Student: The target is a polyketide cyclase from Actinomycetes, possibly just one domain of it: MTDGRRLAHSGFTLTRDYPAPAEHVRIVSTYDMWLDGTHLSTSVTSYGLVPLDRGTRLVHTEHGVFLDQFWADGPNRETGSRGNLELLAAHLLT

The starting binder is a nanobody of 125 residues: QVQLQESGGGLVQAGGSLRLSCTTSGFTFFPTLVSWFRQAPGEEREFVGAILVGFGITDYADSVEGRFTISRDNAKNTFYLQMNSLKTEDTAVYYCARQDGGEVSFRSRSPPAVWGQGTQVTVSS

Predicted complex (target, then binder):
């Protein structure tokens, strides 16, 4: 029985091309997630915007530490982040 | 600039089923809590259920556990409340709400929540 105090690392890098032009930009941040006073995870995230001949390449990298009963939630974070990049793409096509 | 819109409400007989939709526009900062609440006339707004996107976590009020299910379209900004085995007590205006940020609460988090306009569900006997 090792699950009550478990800790796991999870990371991913996602790449998505957008038609809108952008300057070469880098954003780095950290965030914590709390649910009803319980600490779920802490993450470091970055977004890099690289100009292309037509449009922009976004590179999103994130690493998280997931705690206790939430130790296995890293893949859900990646799936959600991938979906968010698709919503951004749909927004930019207008 | 966040907008929420519920749809799918209507009149249904007891024992029946209904699926509500909640669509949000704009970017969602991640992770995000999406919740359903309901309010009958003369009552306080009551928690129904919630899903924390970015985790595999849902929670439901005892009164709807086993009957209601929240789900998300895989690549969309649409969330569903599937209501089965409906009872007359389920009659209410149903609201979806969204909480963004690093600290969220399933059951009640008034500010800073964003709310939809609501959709009426009426269950007849």
């Amino acid at each position: 029985m090792t699950d009550g105090r478990r800790l796991a690392h999870s990371g991913f890098t996602l790449t998505r091309d957008y038609p809108a032009p952008a300057e070469h930009v880098r954003i780095v941040s950290t965030y914590d997630m709390w649910l009803d006073g319980t600490h779920l995870s802490t993450s470091v995230t970055s977004y890099g915007l690289v100009p292309l001949d037509r449009g922009t390449r976004l590179v999103h990298t994130e690493h998280g530490v997931f705690l206790d009963q939430f130790w296995a939630d890293g893949p859900n974070r990646e799936t959600g982040s991938r979906g968010n990049l698709e919503l951004l793409a749909a927004h930019l096509l207008t | 600039q966040v907008q929420l819109q519920e749809s799918g409400g209507g009149l249904v007989q007891a024992g029946g089923s209904l699926r509500l939709s909640c669509t949000t526009s704009g970017f969602t900062f991640f992770p995000t809590l999406v919740s359903w609440f309901r309010q009958a006339p003369g009552e306080e707004r009551e928690f129904v259920g919630a899903i924390l996107v970015g985790f595999g976590i849902t929670d439901y009020a005892d009164s709807v556990e086993g009957r209601f299910t929240i789900s998300r379209d895989n690549a969309k900004n649409t969330f569903y409340l599937q209501m089965n085995s409906l009872k007359t007590e389920d009659t209410a205006v149903y609201y979806c709400a969204r909480q963004d940020g690093g600290e969220v609460s399933f059951r009640s988090r008034s500010p800073p929540a964003v709310w939809g306009q609501g959709t009426q569900v009426t269950v007849s006997s």

Where do they meet?

Tutor: On a surface of strands and helices. The binder's CDR3 loop pairs its backbone with target W34 and D36. CDR2 rests against target M33, L40, F70 and their neighbours, while CDR1 reaches from target Y31 to the helix carrying N84 and L88. Numbering runs sequentially along each chain, without an antibody scheme. All the structures and binding outcomes here are computed, not measured.

Student: What does the first step, F55→T in the binder's CDR2, do?

Tutor: Predicted binding stays about level. F55 lies against target M33, L40, F66, F70, D73 and R77, and the smaller threonine keeps only M33. Binder T28 also loses its backbone hydrogen bond to target N84, and binder P31 its contact with target R77. Losing so much at no clear cost suggests that the ring contributes less than its contacts imply. The starting sequence remains the working design.

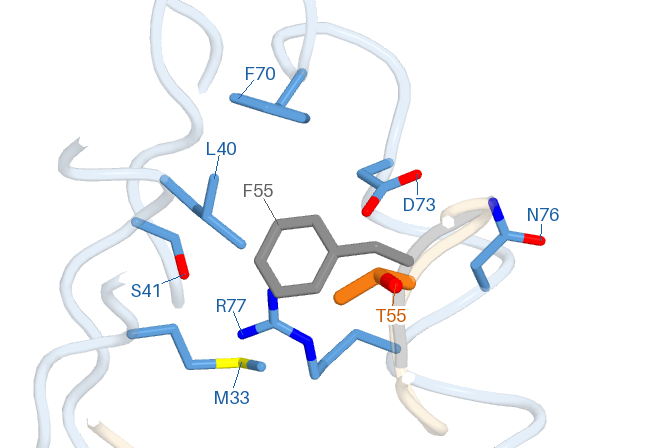
F55→T beside target M33, L40, F70, D73 and R77, with the old side chain gray, the new one orange and target residues blue. Each close-up shows one of several predicted models, with close polar atoms joined by dashes; the text follows the consensus of the predictions, so the two can differ.

Student: And F55→Y?

Tutor: That is expected to be a weaker binder. Tyrosine adds only a hydroxyl, yet the variant has no reliable pose. The space around the ring may be too tight for an extra polar group.

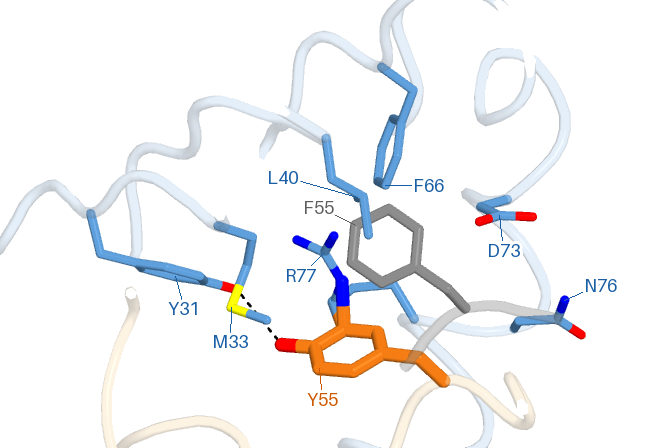
F55→Y among target Y31, M33, L40, F66 and R77.

Student: What about V104→L in CDR3?

Tutor: A weaker binder is expected. V104 makes backbone hydrogen bonds with target W34 and D36 and leans on L35. The leucine variant cannot be placed with confidence. Valine branches close to the backbone and favors an extended chain, so it may support this pairing better.

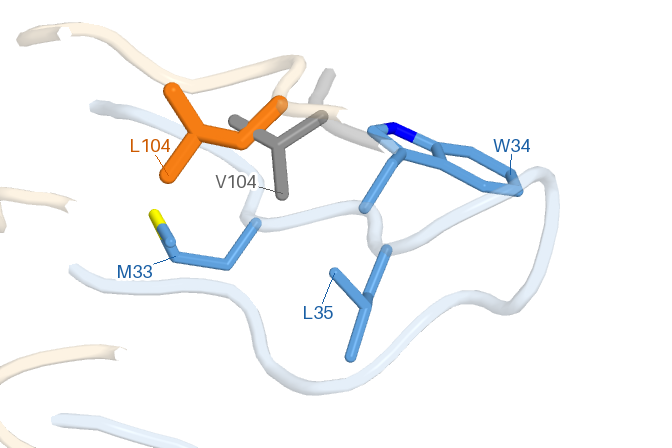
V104→L next to target M33, W34 and L35.

Student: How does F27→R in CDR1 fare?

Tutor: It is expected to be a far weaker binder. F27 sits against target L88, and with arginine no dependable arrangement emerges. A charged side chain is probably a poor cover for this hydrophobic part of the helix.

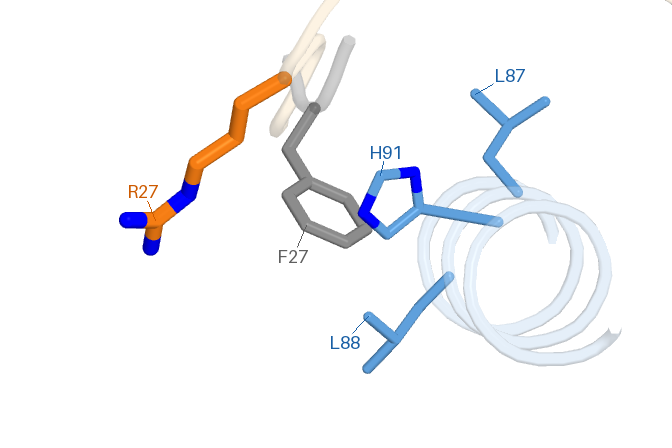
F27→R laid onto the earlier pose, with target L87, L88 and H91.

Student: Suppose two replacements come together, T28→I/F106→L?

Tutor: The pair is expected to give a weaker binder. The backbone of T28 bonds to target N84, while F106 rests on target L35 and bonds to D36 through its backbone. The variant's contacts are uncertain, and this step cannot show which replacement is responsible.

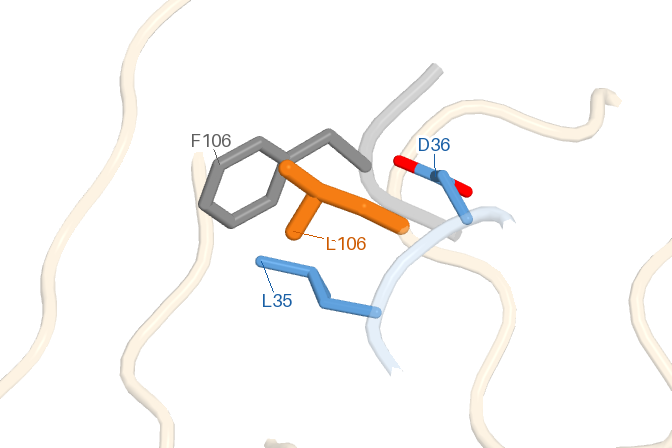
F106→L beside target L35 and D36.

Student: What happens with V104→M?

Tutor: Predicted binding weakens. Methionine is hydrophobic and might seem a reasonable partner for target L35, but it yields no trustworthy pose. Its flexible, unbranched chain may hold the backbone against target W34 and D36 less well than valine does.

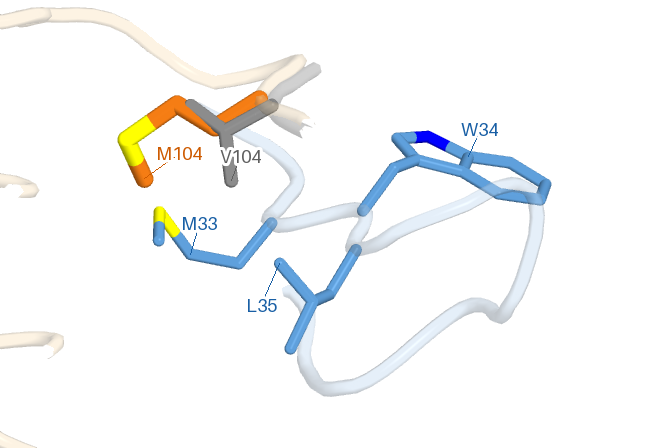
V104→M with target M33, W34 and L35.

Student: And one position earlier, E103→W?

Tutor: This too is expected to be a weaker binder. E103 lies against target W34, and the variant's placement is unclear. Two tryptophans can stack, but so large a ring may not fit between binder G102 and V104, which both pair with the target's backbone.

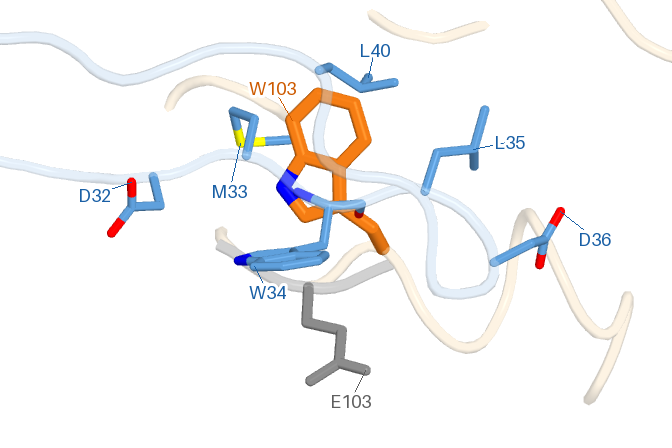
E103→W laid onto the earlier pose, with target D32 through D36 and L40.

Student: What comes of G54→A/G101→L?

Tutor: The expectation is a weaker binder. G54 shares a backbone hydrogen bond with target R77, and G101 grazes target M33. Glycine permits turns that other residues resist, so either replacement could strain its loop. With two changes and no reliable pose, the cause stays open.

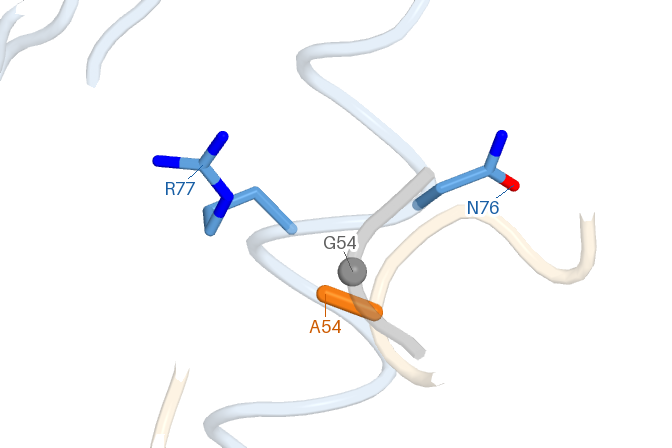
G54→A laid onto the earlier pose, near target N76 and R77.

Student: How about F30→H in CDR1?

Tutor: It is expected to bind about as well, and is not carried forward. F30 only brushes target Y31, whereas histidine settles against it. The position seems to accept either ring, and the closer contact brings no clear gain.

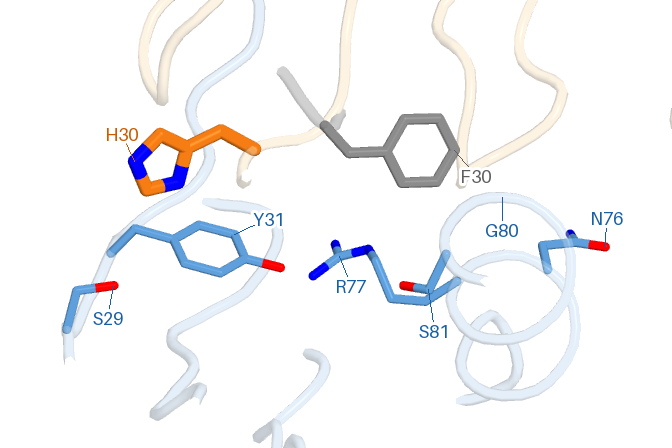
F30→H among target Y31, N76, R77 and G80.

Student: What does V104→F do?

Tutor: It is expected to make a weaker binder. No convincing pose replaces valine's contacts with target W34, L35 and D36. Leucine, methionine and phenylalanine all fall short, which suggests that a compact, branched shape matters here beyond hydrophobicity.

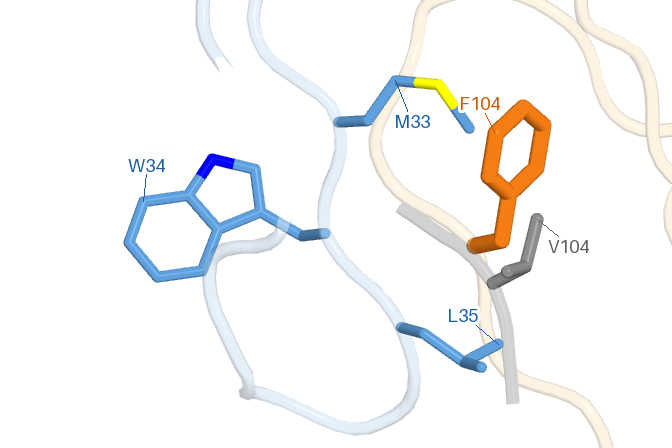
V104→F alongside target M33, W34 and L35.

Student: And F55→G?

Tutor: This is expected to be a stronger binder, and it becomes the working design. The ring's contacts give way to a faint touch on target N76, and binder G54 loses its bond to target R77. However, binder F29 gains a backbone hydrogen bond to target Y47, and binder I57 now meets target D73. Removing the side chain may let the loops settle better. That would fit threonine being neutral and the larger tyrosine unfavorable.

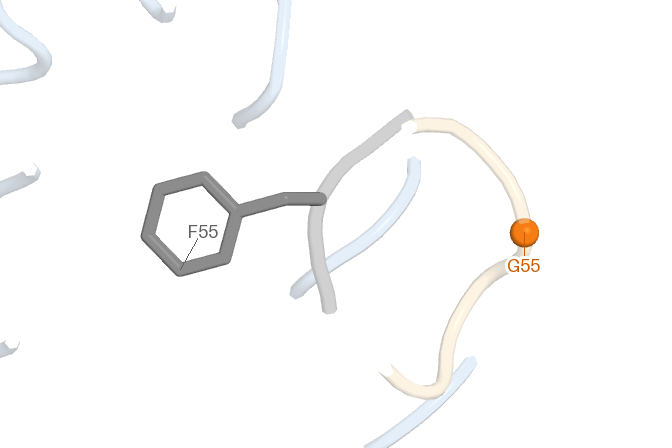
F55→G, with the old binder laid onto the new pose and no target residue close enough to draw.

Student: From there, what about R107→H in CDR3?

Tutor: Predicted binding is essentially unchanged. R107 only skims target D36, and histidine has no consistent contact. The arginine's charge apparently adds little despite the nearby aspartate. The working design stays as it is.

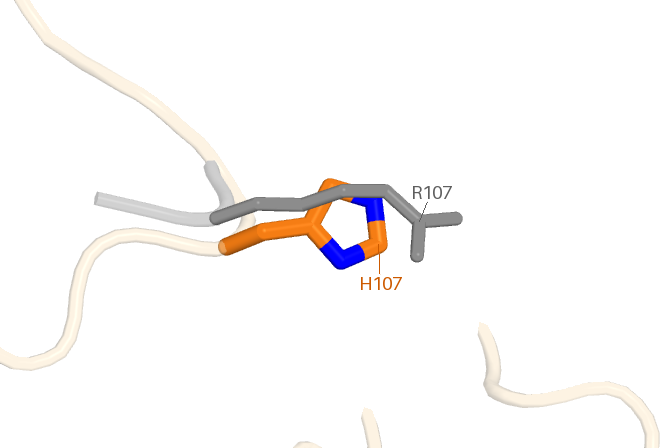
R107→H, with no target residue near enough to draw.

Student: And its neighbour, F106→V?

Tutor: A weaker binder is expected. Valine keeps the contact with target L35 and the backbone bond to D36, and even rests against D36. But binder S105 loses its own hydrogen bond to D36, so the phenylalanine may help position the adjoining residue.

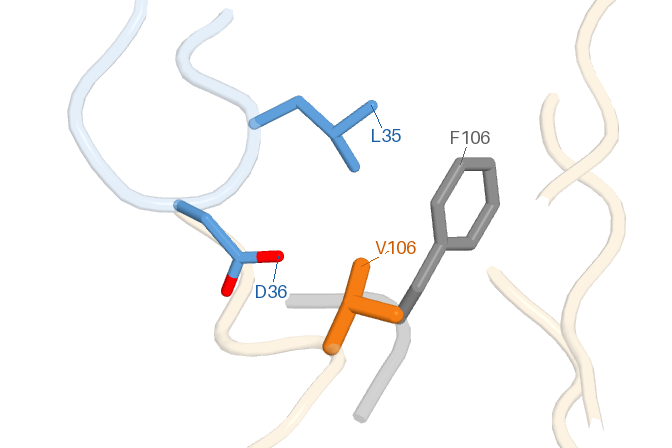
F106→V against target L35 and D36.

Student: What is the effect of G56→A in CDR2?

Tutor: It is expected to be a weaker binder. Both residues make only glancing contact with target D73 and N76, so the contacts don't explain it. The loop may need glycine's backbone freedom.

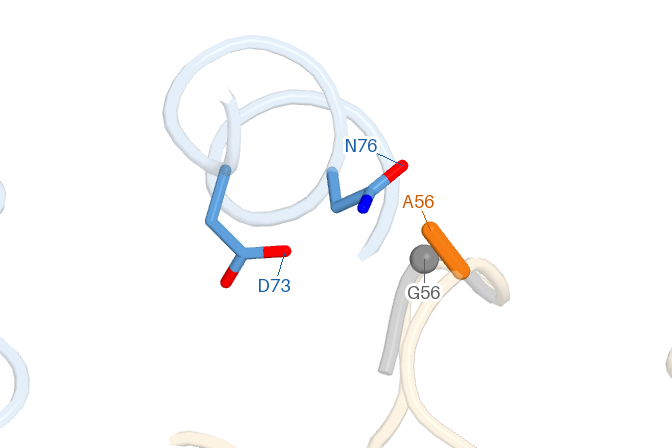
G56→A near target D73 and N76.

Student: How does V53→S/E103→H turn out?

Tutor: Together they are expected to give a stronger binder, and both enter the working design. In CDR2, serine grazes target N76 and G80 just as valine does. In CDR3, histidine takes over glutamate's place against target W34. Serine may suit a position with little packing, and a small ring may suit W34 where tryptophan seems too large. The contacts show no difference, though, and neither replacement can be credited alone.

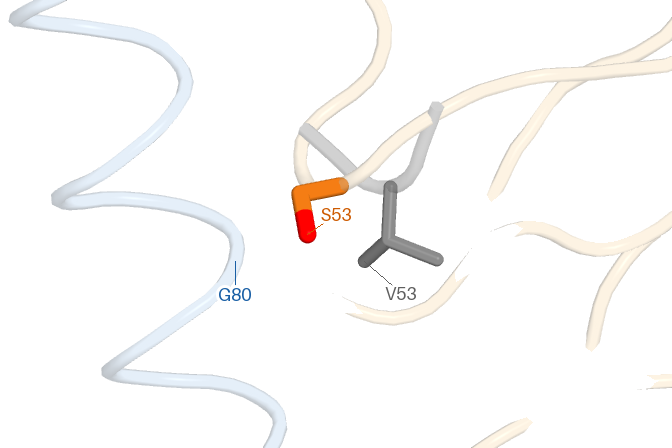
V53→S beside target G80.

Student: What about G26→N in CDR1?

Tutor: The prediction is a weaker binder. Either residue only brushes target L87, so the contacts offer no explanation. Asparagine could alter the turn leading into binder F27.

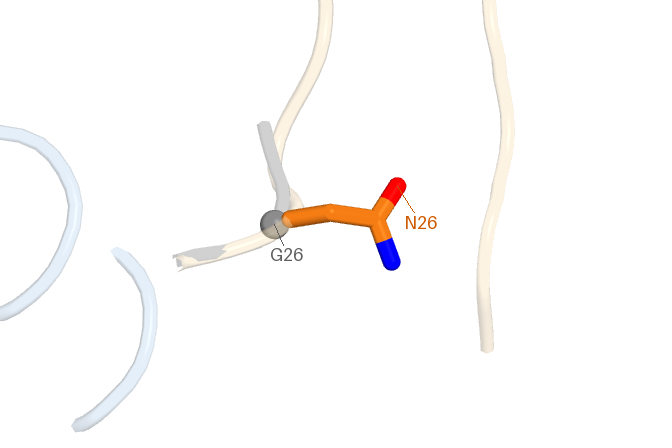
G26→N, with no target residue within drawing distance.

Student: And P31→T, in the same loop?

Tutor: That is expected to be a far weaker binder. P31 nestles against target Y31, M33 and R77, while threonine holds no lasting contact. Proline probably does two jobs, supplying a compact nonpolar ring and fixing the loop's shape.

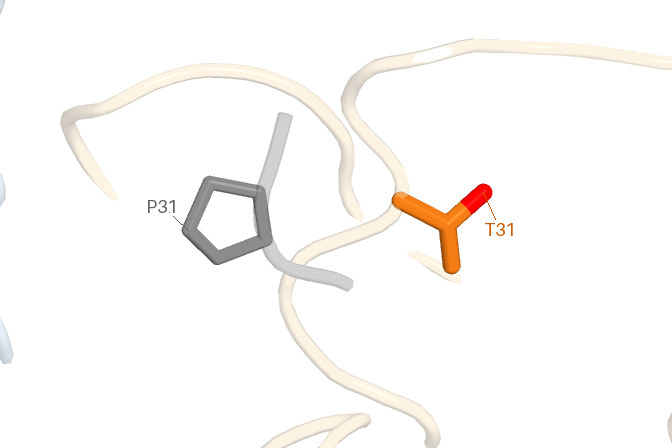
P31→T, with the old binder laid onto the new pose and no target residue close enough to draw.

Student: What does P31→N give?

Tutor: Again, a much weaker binder is expected. Asparagine only skims target R77 and N84, and binder T28 and F30 both lose the backbone hydrogen bonds to N84 that they have in the working design. The spread to neighbouring residues supports the idea that proline organizes CDR1.

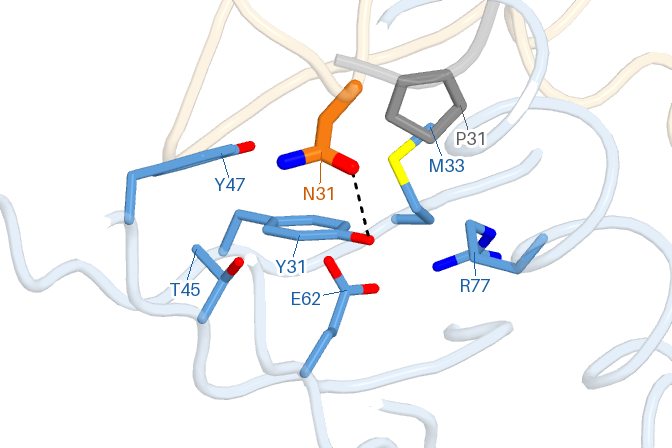
P31→N among target Y31, M33, Y47 and R77.

Student: And T32→Y?

Tutor: It is expected to be a stronger binder, and it joins the working design. T32 hardly reaches target N84, whereas tyrosine lies against target L87. The longer aromatic side chain plausibly covers hydrophobic helix surface that threonine cannot reach.

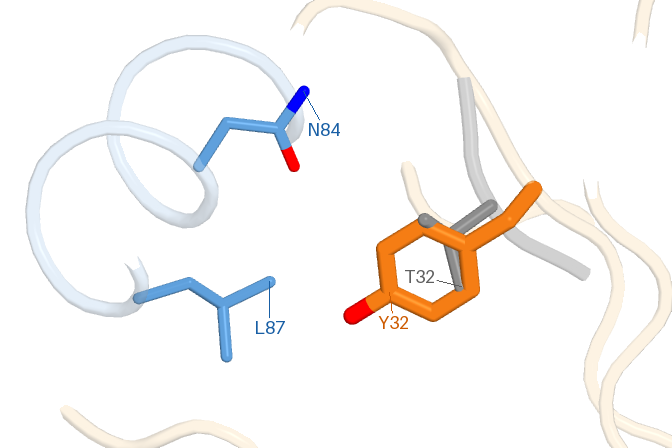
T32→Y with target N84 and L87.

Student: Which design is best overall?

Tutor: The one carrying T32→Y/V53→S/F55→G/E103→H. It is expected to be a far stronger binder than the start, and its interface is predicted with confidence. Its sequence is: QVQLQESGGGLVQAGGSLRLSCTTSGFTFFPYLVSWFRQAPGEEREFVGAILSGGGITDYADSVEGRFTISRDNAKNTFYLQMNSLKTEDTAVYYCARQDGGHVSFRSRSPPAVWGQGTQVTVSS

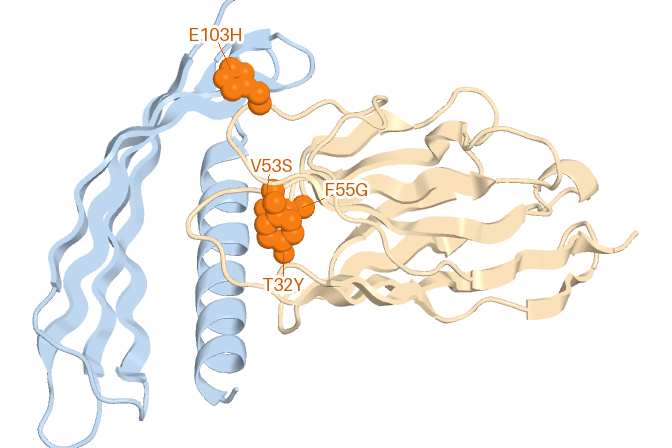
The final complex, with the target pale blue, the binder pale orange and the side chains that differ from the start as orange spheres.

Student: So what does this target want from a binder?

Tutor: In CDR1, the predictions favor proline at 31, against target Y31, M33 and R77, and aromatic rings on the helix, with F27 on target N84, L87 and L88 and Y32 on L87. Binder framework residue N77 also meets L87. The loop's backbone adds hydrogen bonds, from T28 and F30 to target N84 and from F29 to target Y47.

In CDR3, they favor backbone pairing with target W34 and D36 through G102 and a compact V104, with S105 bonding to D36 and the F106 ring on target L35. In CDR2, they favor glycine at 55 and 56, leaving I57 to cover target L40, F70 and D73. Binder S53 and H103 are supported only as a pair.

They argue most strongly against arginine at binder position 27 and against trading P31 for threonine or asparagine. They also disfavor larger side chains at 104, tryptophan at 103, tyrosine at 55, valine at 106, and adding a side chain at 26 or 56. Overall, they favor added bulk where it reaches the target's helix leucines, and small residues where the loops appear to need room to turn or pair.